Student: What is the target, and where does the binder sit on it? These are the starting sequences.

Target: MNNSNSIKLVFDKTITRLAGYPYGEEIYEKQVKDHIDIQKPCTIYFPKNIESIASSFVQGFFSQIIDIIGFQGIEDNISIVSSSEELSEEILKMLI

Starting binder: MNFRELLTEEQYEEFLRNPEETAERFLEDPEMFRAFANYFGKSDPDQIKKYLLSIAEVLRKRQ

Structure prediction before any mutation:
Amino acid sequence: MNNSNSIKLVFDKTITRLAGYPYGEEIYEKQVKDHIDIQKPCTIYFPKNIESIASSFVQGFFSQIIDIIGFQGIEDNISIVSSSEELSEEILKMLI
Amino acid sequence: MNFRELLTEEQYEEFLRNPEETAERFLEDPEMFRAFANYFGKSDPDQIKKYLLSIAEVLRKRQ
């Protein structure tokens, strides 16, 4: 039984802010889509160098997740870990 | 911007009270349709309605 269902996102270490709807889509497609099961509880780690995230990135990143499990599924299954609890909460608040 | 900011307080309360009927009326308004389409990155009204109903389910549960 494997109880690990998580992914650590990778960005250039000089990047501190994420923005852009197409960029959000790309990160999901390249780093998440084939690597975790979003139909079960899972955790997505944003690296510590990311200090802020624009709502456009969040919407793009989650767009395909919403299509598959809905907003209820995100609330039920998706945990966000980032540089701070405040940023993690802000990311989810940008969806709803 | 988050979803709540797309609606006035009166629209939000109406939306939570009667989600399906209210969503249908919102999508008949061209300006509101465009706002939701841009927010969700979708152009199909049926997909947008499904998103609206999914959000309402979550928000009603939080009350």
């Amino acid at each position: 039984m494997n109880n690990s269902n998580s992914i650590k996102l990778v960005f250039d270490k000089t990047i501190t802010r994420l923005a852009g709807y197409p960029y959000g889509e790309e990160i999901y497609e390249k780093q998440v889509k084939d690597h975790i099961d979003i139909q079960k509880p899972c955790t997505i780690y944003f690296p510590k160098n990311i200090e802020s995230i624009a709502s456009s990135f969040v919407q793009g990143f989650f767009s395909q997740i919403i299509d598959i499990i809905g907003f209820q599924g995100i609330e039920d299954n998706i945990s966000i870990v980032s540089s701070s609890e405040e940023l993690s909460e802000e990311i989810l608040k940008m969806l709803i | 911007m988050n979803f709540r900011e797309l609606l006035t307080e009166e629209q939000y309360e109406e939306f939570l009270r009667n989600p399906e009927e209210t969503a249908e009326r919102f999508l008949e308004d061209p300006e509101m349709f465009r706002a939701f389409a841009n927010y969700f990155g979708k152009s199909d009204p049926d997909q947008i309605k499904k998103y609206l109903l999914s959000i309402a389910e979550v928000l009603r549960k939080r009350q």

Tutor: The target is a STAS-like domain-containing protein from Bacillota. Its site is mostly helical, with hydrophobic I66, F71, M94 and I96 alongside Y21, polar Q59, S63 and Q72, and acidic D67 and E75. All structures and binding outcomes here are computed estimates that experiments would have to confirm.

The design is a 63-residue minibinder. Its fourth helix presents Y51, S54, I55, V58, L59 and R62 to the target, its third helix adds Y39 and F40, and loops supply F3 and K42. Each variant is compared with the working design, meaning the best so far.

Student: Is the K61P variant going to bind the target worse?

Tutor: Yes, it is predicted to bind worse. Binder K61 only grazes target Q72 and D76, but it lies in the fourth helix, which proline probably distorts. The variant has no reliable placement on the target.

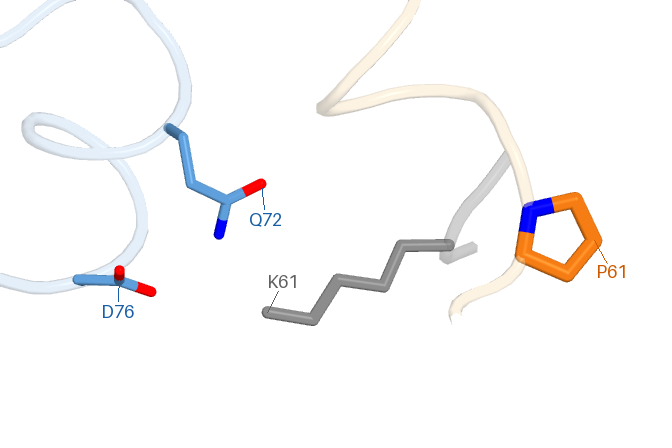
K61P near target Q72 and D76, with the old side chain gray, the new one orange and target residues blue. The close-ups each come from a single predicted structure, whose polar contacts are dashed; some don't hold up in repeat predictions, and the text doesn't count them.

Student: I55L: keep or toss, binding-wise?

Tutor: Keep; predicted binding improves, so this becomes the working design. In the fourth helix, isoleucine rests against target F71, while leucine reaches both F71 and I96. Moving the side chain's branch outward seems to suit this hydrophobic patch. Elsewhere, binder K61 gains a hydrogen bond to target Q72, while binder F3 and L59 lose their packing against I96.

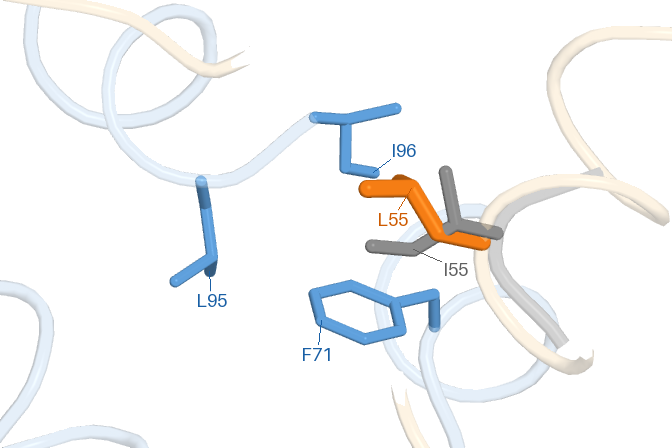
I55L beside target F71, L95 and I96.

Student: Explain how M1R+Y39G changes binding to the target.

Tutor: It erodes predicted binding. The binder's M1 only brushes target S55 and M94, whereas Y39 hydrogen-bonds to the M94 backbone. The new contacts are uncertain. Glycine removes the ring and may loosen the third helix, but neither mutation can be blamed separately.

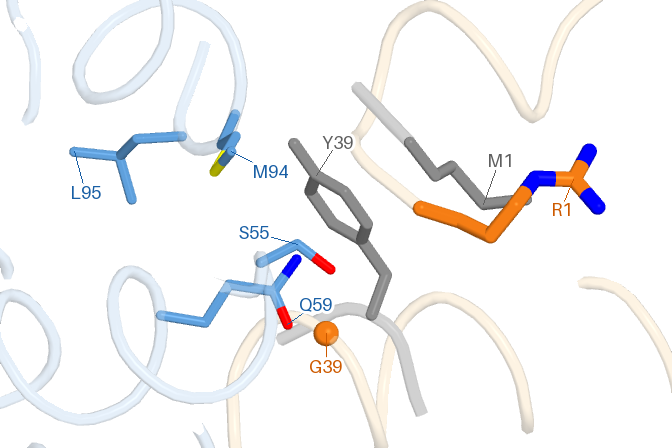
M1R+Y39G with target S55, Q59, M94 and L95.

Student: Can you tell me whether binding gets worse or better with Y51D+V58W?

Tutor: Far worse, by the prediction. Binder Y51 lies against target I66, D67 and F71, and hydrogen-bonds to D67 and the S63 backbone. Binder V58 fits against target F71 and Q72. No dependable arrangement emerges for the variant, but aspartate plausibly repels D67, and tryptophan may be too bulky for valine's place.

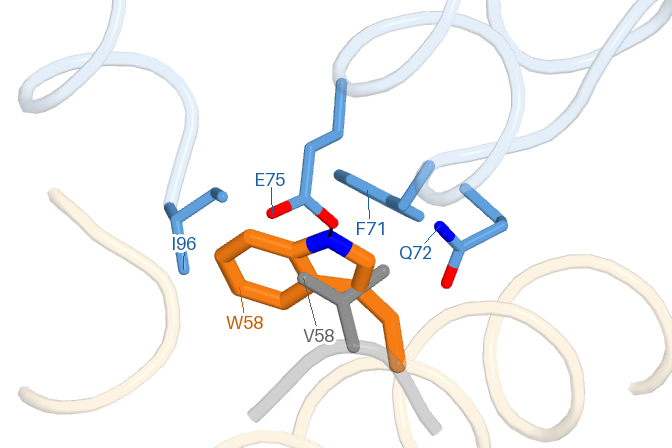
V58W among target F71, Q72, E75 and I96.

Student: Is K42E+L59Q harmful or helpful to the complex?

Tutor: Very harmful, as modelled. In the working design, loop residue K42 lightly touches target Y21, S63 and D67, and L59 skims target I96. With the new geometry unresolved, I can only infer that glutamate brings an unwelcome charge near D67, or that glutamine is too polar for its spot in the fourth helix.

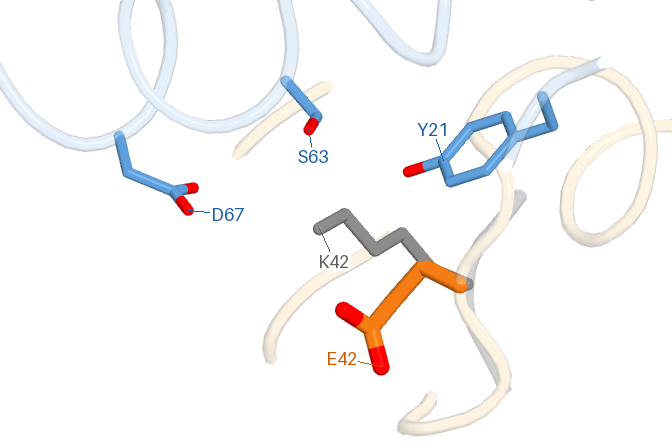
K42E near target Y21, S63 and D67, with the variant laid onto the earlier design's pose.

Student: Would Y51N+L55V outcompete the working design for the target?

Tutor: No, it is expected to lose. Both mutations shorten binder side chains that meet target F71. Asparagine probably cannot replace tyrosine's broad ring, and valine may fall short of target I96, though the variant's placement is too uncertain to show either.

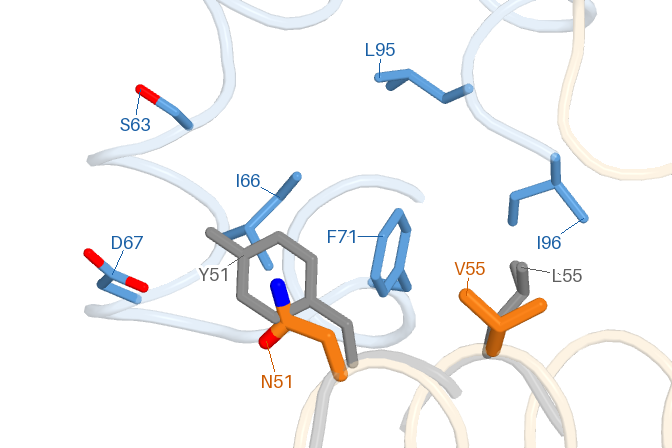
Y51N+L55V with target S63, I66, D67, F71, L95 and I96.

Student: Is Y51D alone going to bind the target worse?

Tutor: Yes, predicted binding is worse. Its contacts are unresolved, but it trades a ring suited to target I66 and F71 for a short acid near target D67. The loss is smaller than with Y51D+V58W, suggesting that tryptophan adds its own penalty in that pair.

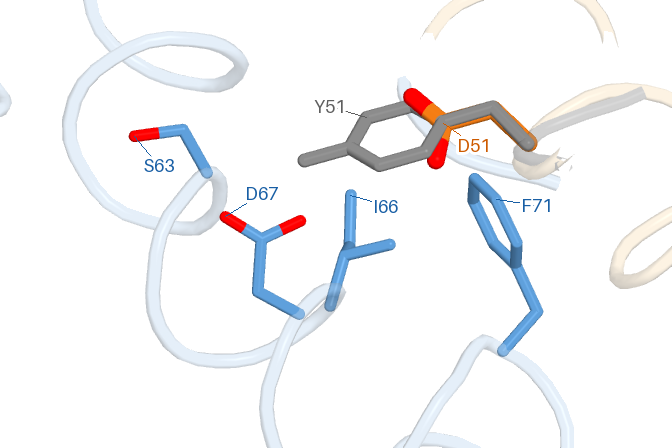
Y51D facing target S63, I66, D67 and F71.

Student: G41R+Y51F: keep or toss?

Tutor: Toss; computed binding worsens, and no clear binding mode remains. Phenylalanine retains the ring of binder Y51 but lacks the hydroxyl for bonding to target S63 and D67. Arginine replaces a flexible loop glycine that just reaches target Y21. Either change could be responsible.

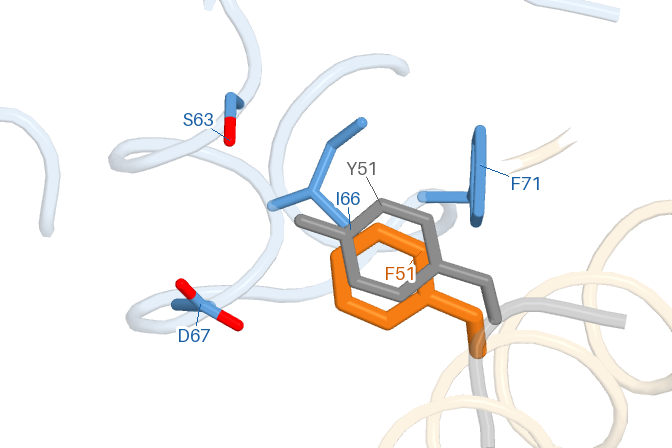
Y51F beside target S63, I66, D67 and F71.

Student: Explain briefly how L59M+R62K changes binding.

Tutor: It weakens binding in the prediction. Binder R62 forms a salt bridge with target E75 and leans on target I96, which L59 only brushes. Lysine keeps the charge, but may lack the reach and breadth to serve both partners. Methionine could also contribute, and neither new side chain can be placed reliably.

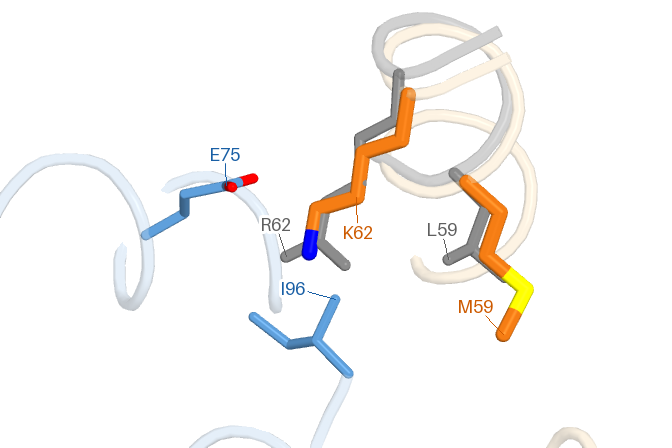
L59M+R62K near target E75 and I96.

Student: Does binding get worse or better with N2D+Y51T?

Tutor: Much worse is the prediction, with no trustworthy view of the new contacts. Threonine is probably too short to cover target I66 and F71 as tyrosine does. Binder N2, in the opening loop, has only faint contact with target K93, and its share of the loss cannot be separated.

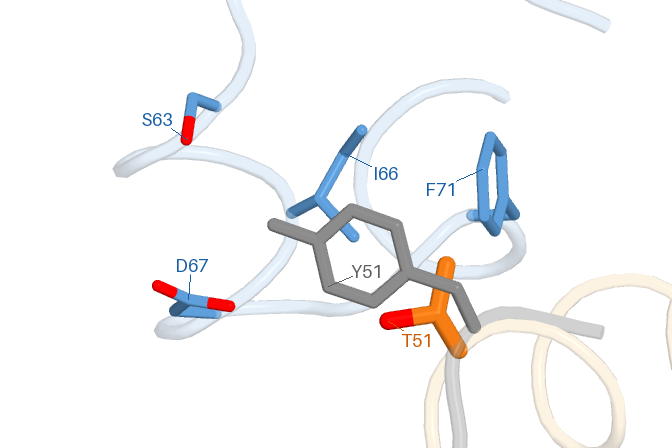
Y51T with target S63, I66, D67 and F71.

Student: Is Y51S+V58A harmful or helpful to the complex?

Tutor: Harmful, as computed. Both original binder residues press against target F71, with Y51 also covering I66 and V58 meeting Q72. Serine and alanine would presumably leave more of that surface exposed, although how the variant sits is unclear.

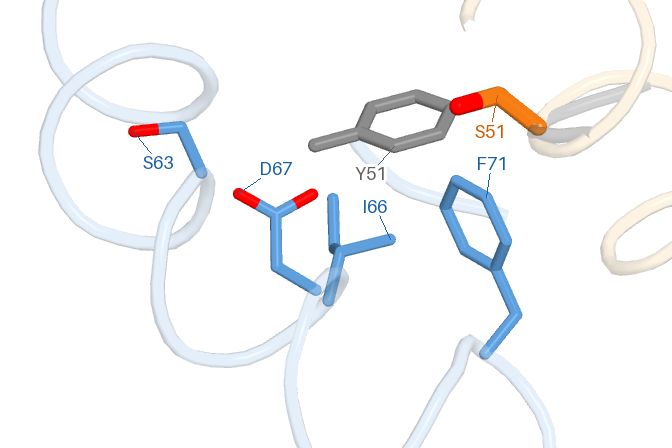
Y51S near target S63, I66, D67 and F71, with the variant overlaid on the earlier design's pose.

Student: Would K61L outcompete the working design?

Tutor: No, it is predicted to lose. Binder K61 hydrogen-bonds to target Q72, which a leucine side chain cannot do. The new interface is uncertain, but leucine suits helices, so the loss of lysine's polar tip is a plausible cause, and one that could also apply to K61P.

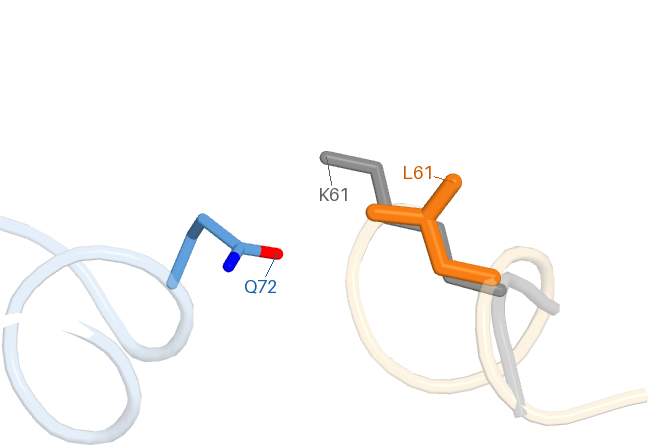
K61L next to target Q72.

Student: Is G41A going to bind the target worse?

Tutor: Yes, worse in the prediction. Binder G41 hardly meets target Y21, and alanine's position is unresolved, so contacts do not explain this. The loop may need a backbone shape that favors glycine, which would also fit G41R+Y51F.

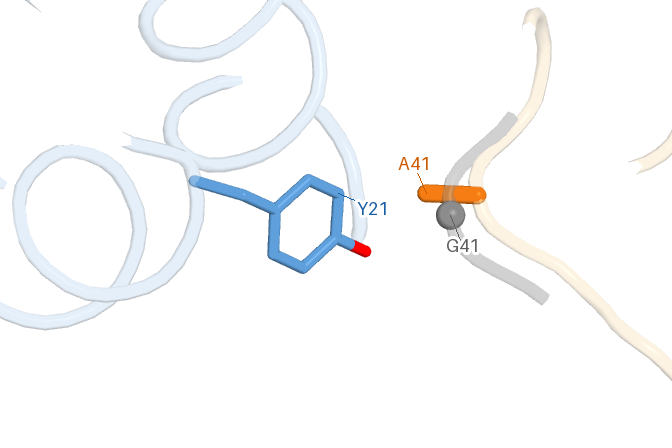
G41A near target Y21.

Student: F40L: keep or toss, binding-wise?

Tutor: Toss; predicted binding falls sharply. From the third helix, F40 sets its ring against target F71 and hydrogen-bonds through its backbone to target Y21. Leucine is hydrophobic too, but yields no convincing complex. Its shape may fit these surroundings poorly.

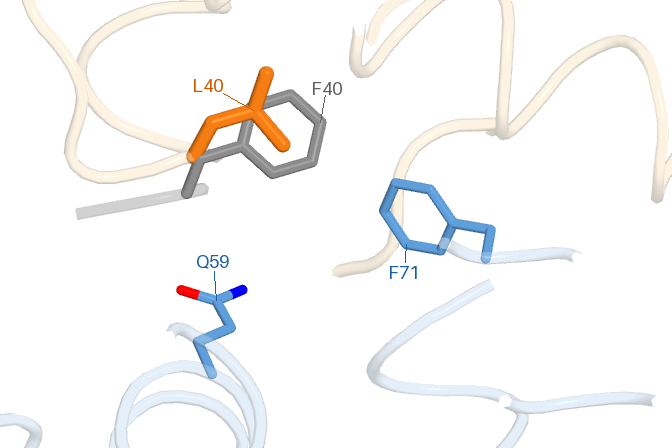
F40L with target Q59 and F71.

Student: Explain how Y39F changes binding.

Tutor: It boosts predicted binding, and joins I55L in the working design. The binder gives up tyrosine's hydrogen bond to the target M94 backbone, and phenylalanine only grazes target Q59 and M94. Those contacts do not account for the gain. Perhaps the hydroxyl's bond fails to repay the cost of taking it out of water.

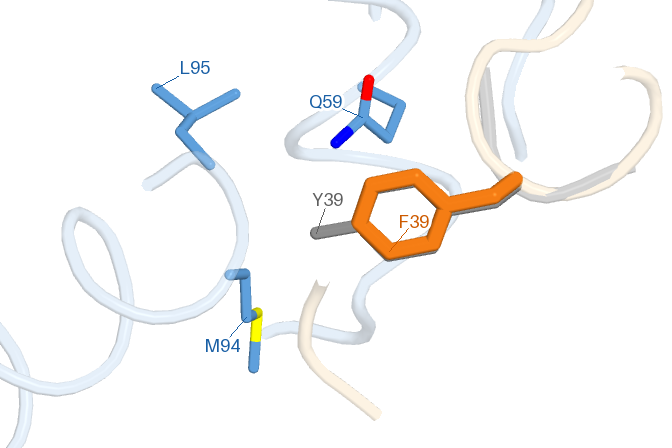
Y39F beside target Q59, M94 and L95.

Student: Can you tell me whether binding gets worse or better with N2S+F40T?

Tutor: Far worse, as modelled, and the variant cannot be placed with confidence. Threonine removes the binder ring that meets target F71, while serine shortens a residue lying loosely by target K93 and M94. This pair alone cannot tell us which matters more.

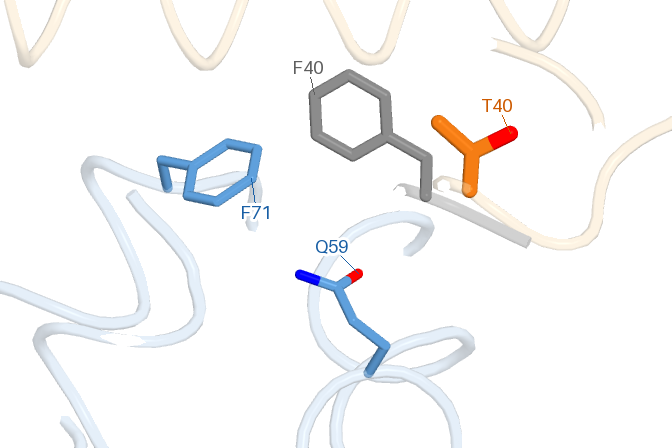
F40T, from N2S+F40T, near target Q59 and F71.

Student: Is F40T alone harmful or helpful to the complex?

Tutor: Harmful in the prediction, though less so than the pair, which suggests that N2S carries a cost there. T40 keeps the backbone hydrogen bond to target Y21 but loses the packing against target F71. Binder G41 also loses a backbone bond to Y21, and binder Y51 switches its hydrogen bonding from target S63 and D67 to Q59.

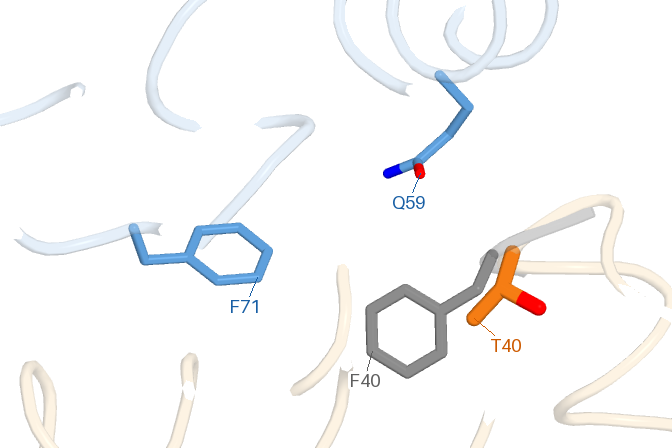
F40T with target Q59 and F71.

Student: Would Q47T outcompete the working design?

Tutor: Plausibly not; their predicted binding is about even. Neither glutamine nor threonine makes lasting contact with the target from this fourth-helix position, which probably explains the tolerance. The working design retains Q47.

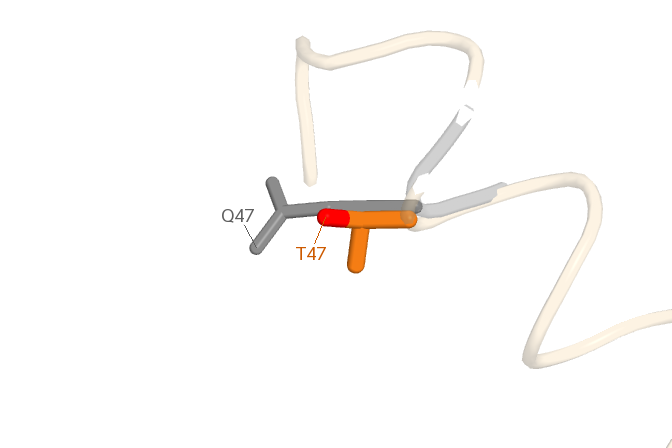
Q47T, with no target residue close enough to be drawn.

Student: Is F36I+F40T going to bind the target worse?

Tutor: No, it is predicted to bind far better, and it becomes the working design. Position 36, in the binder's third helix, has no steady target contact before or after. As with F40T alone, T40 holds target Y21 through its backbone and leaves F71, G41 loses its bond, and Y51 switches to target Q59. This time, binder N2 also hydrogen-bonds to the target K93 backbone and nestles against M94.

Since F40T alone is unfavorable, F36I makes the difference in that background, perhaps by repacking the binder so that its opening loop settles onto the target. Whether F36I helps by itself is unknown.

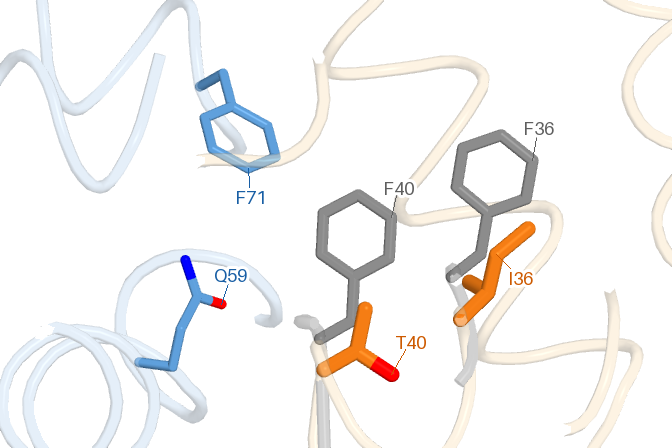
F36I+F40T with target Q59 and F71.

Student: Which design is best overall?

Tutor: The one carrying F36I+Y39F+F40T+I55L. It is predicted to bind far better than the start, with a confidently modelled interface.

Final binder: MNFRELLTEEQYEEFLRNPEETAERFLEDPEMFRAIANFTGKSDPDQIKKYLLSLAEVLRKRQ

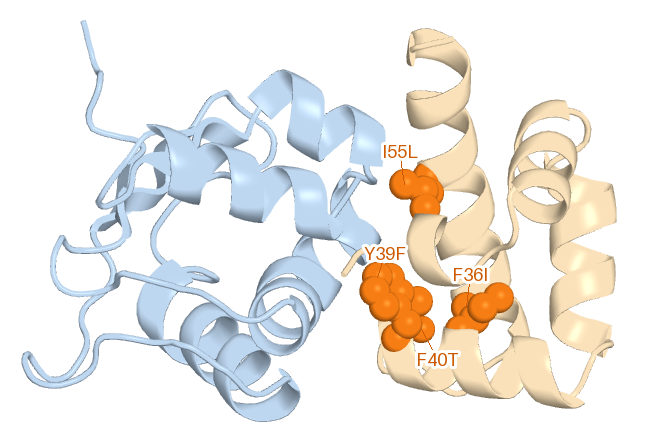
The whole final complex, with the target pale blue, the binder pale orange and side chains that differ from the start as orange spheres.

Student: What does this target want from a binder?

Tutor: The predictions favor a helix that covers target I66, F71 and I96 with well-fitted hydrophobic side chains: tyrosine at binder position 51, leucine at 55 and 59, and compact valine at 58. Polar contacts surround them. Binder K42 and R62 form salt bridges with target D67 and E75, while binder Y51, S54 and K61 hydrogen-bond to target Q59, the F71 backbone and Q72, respectively.

Elsewhere on the binder, they favor asparagine at 2, phenylalanine at 39 against target Q59, glycine at 41, and a backbone bond from 40 to target Y21, with threonine at 40 favored only alongside I36.

They argue against proline or leucine at 61, shrinking F40 on its own, and aspartate at 51. Less certainly, because the evidence comes from paired mutations, they also disfavor the other replacements for Y51, a bulky residue at 58 and an acid at 42, near target D67.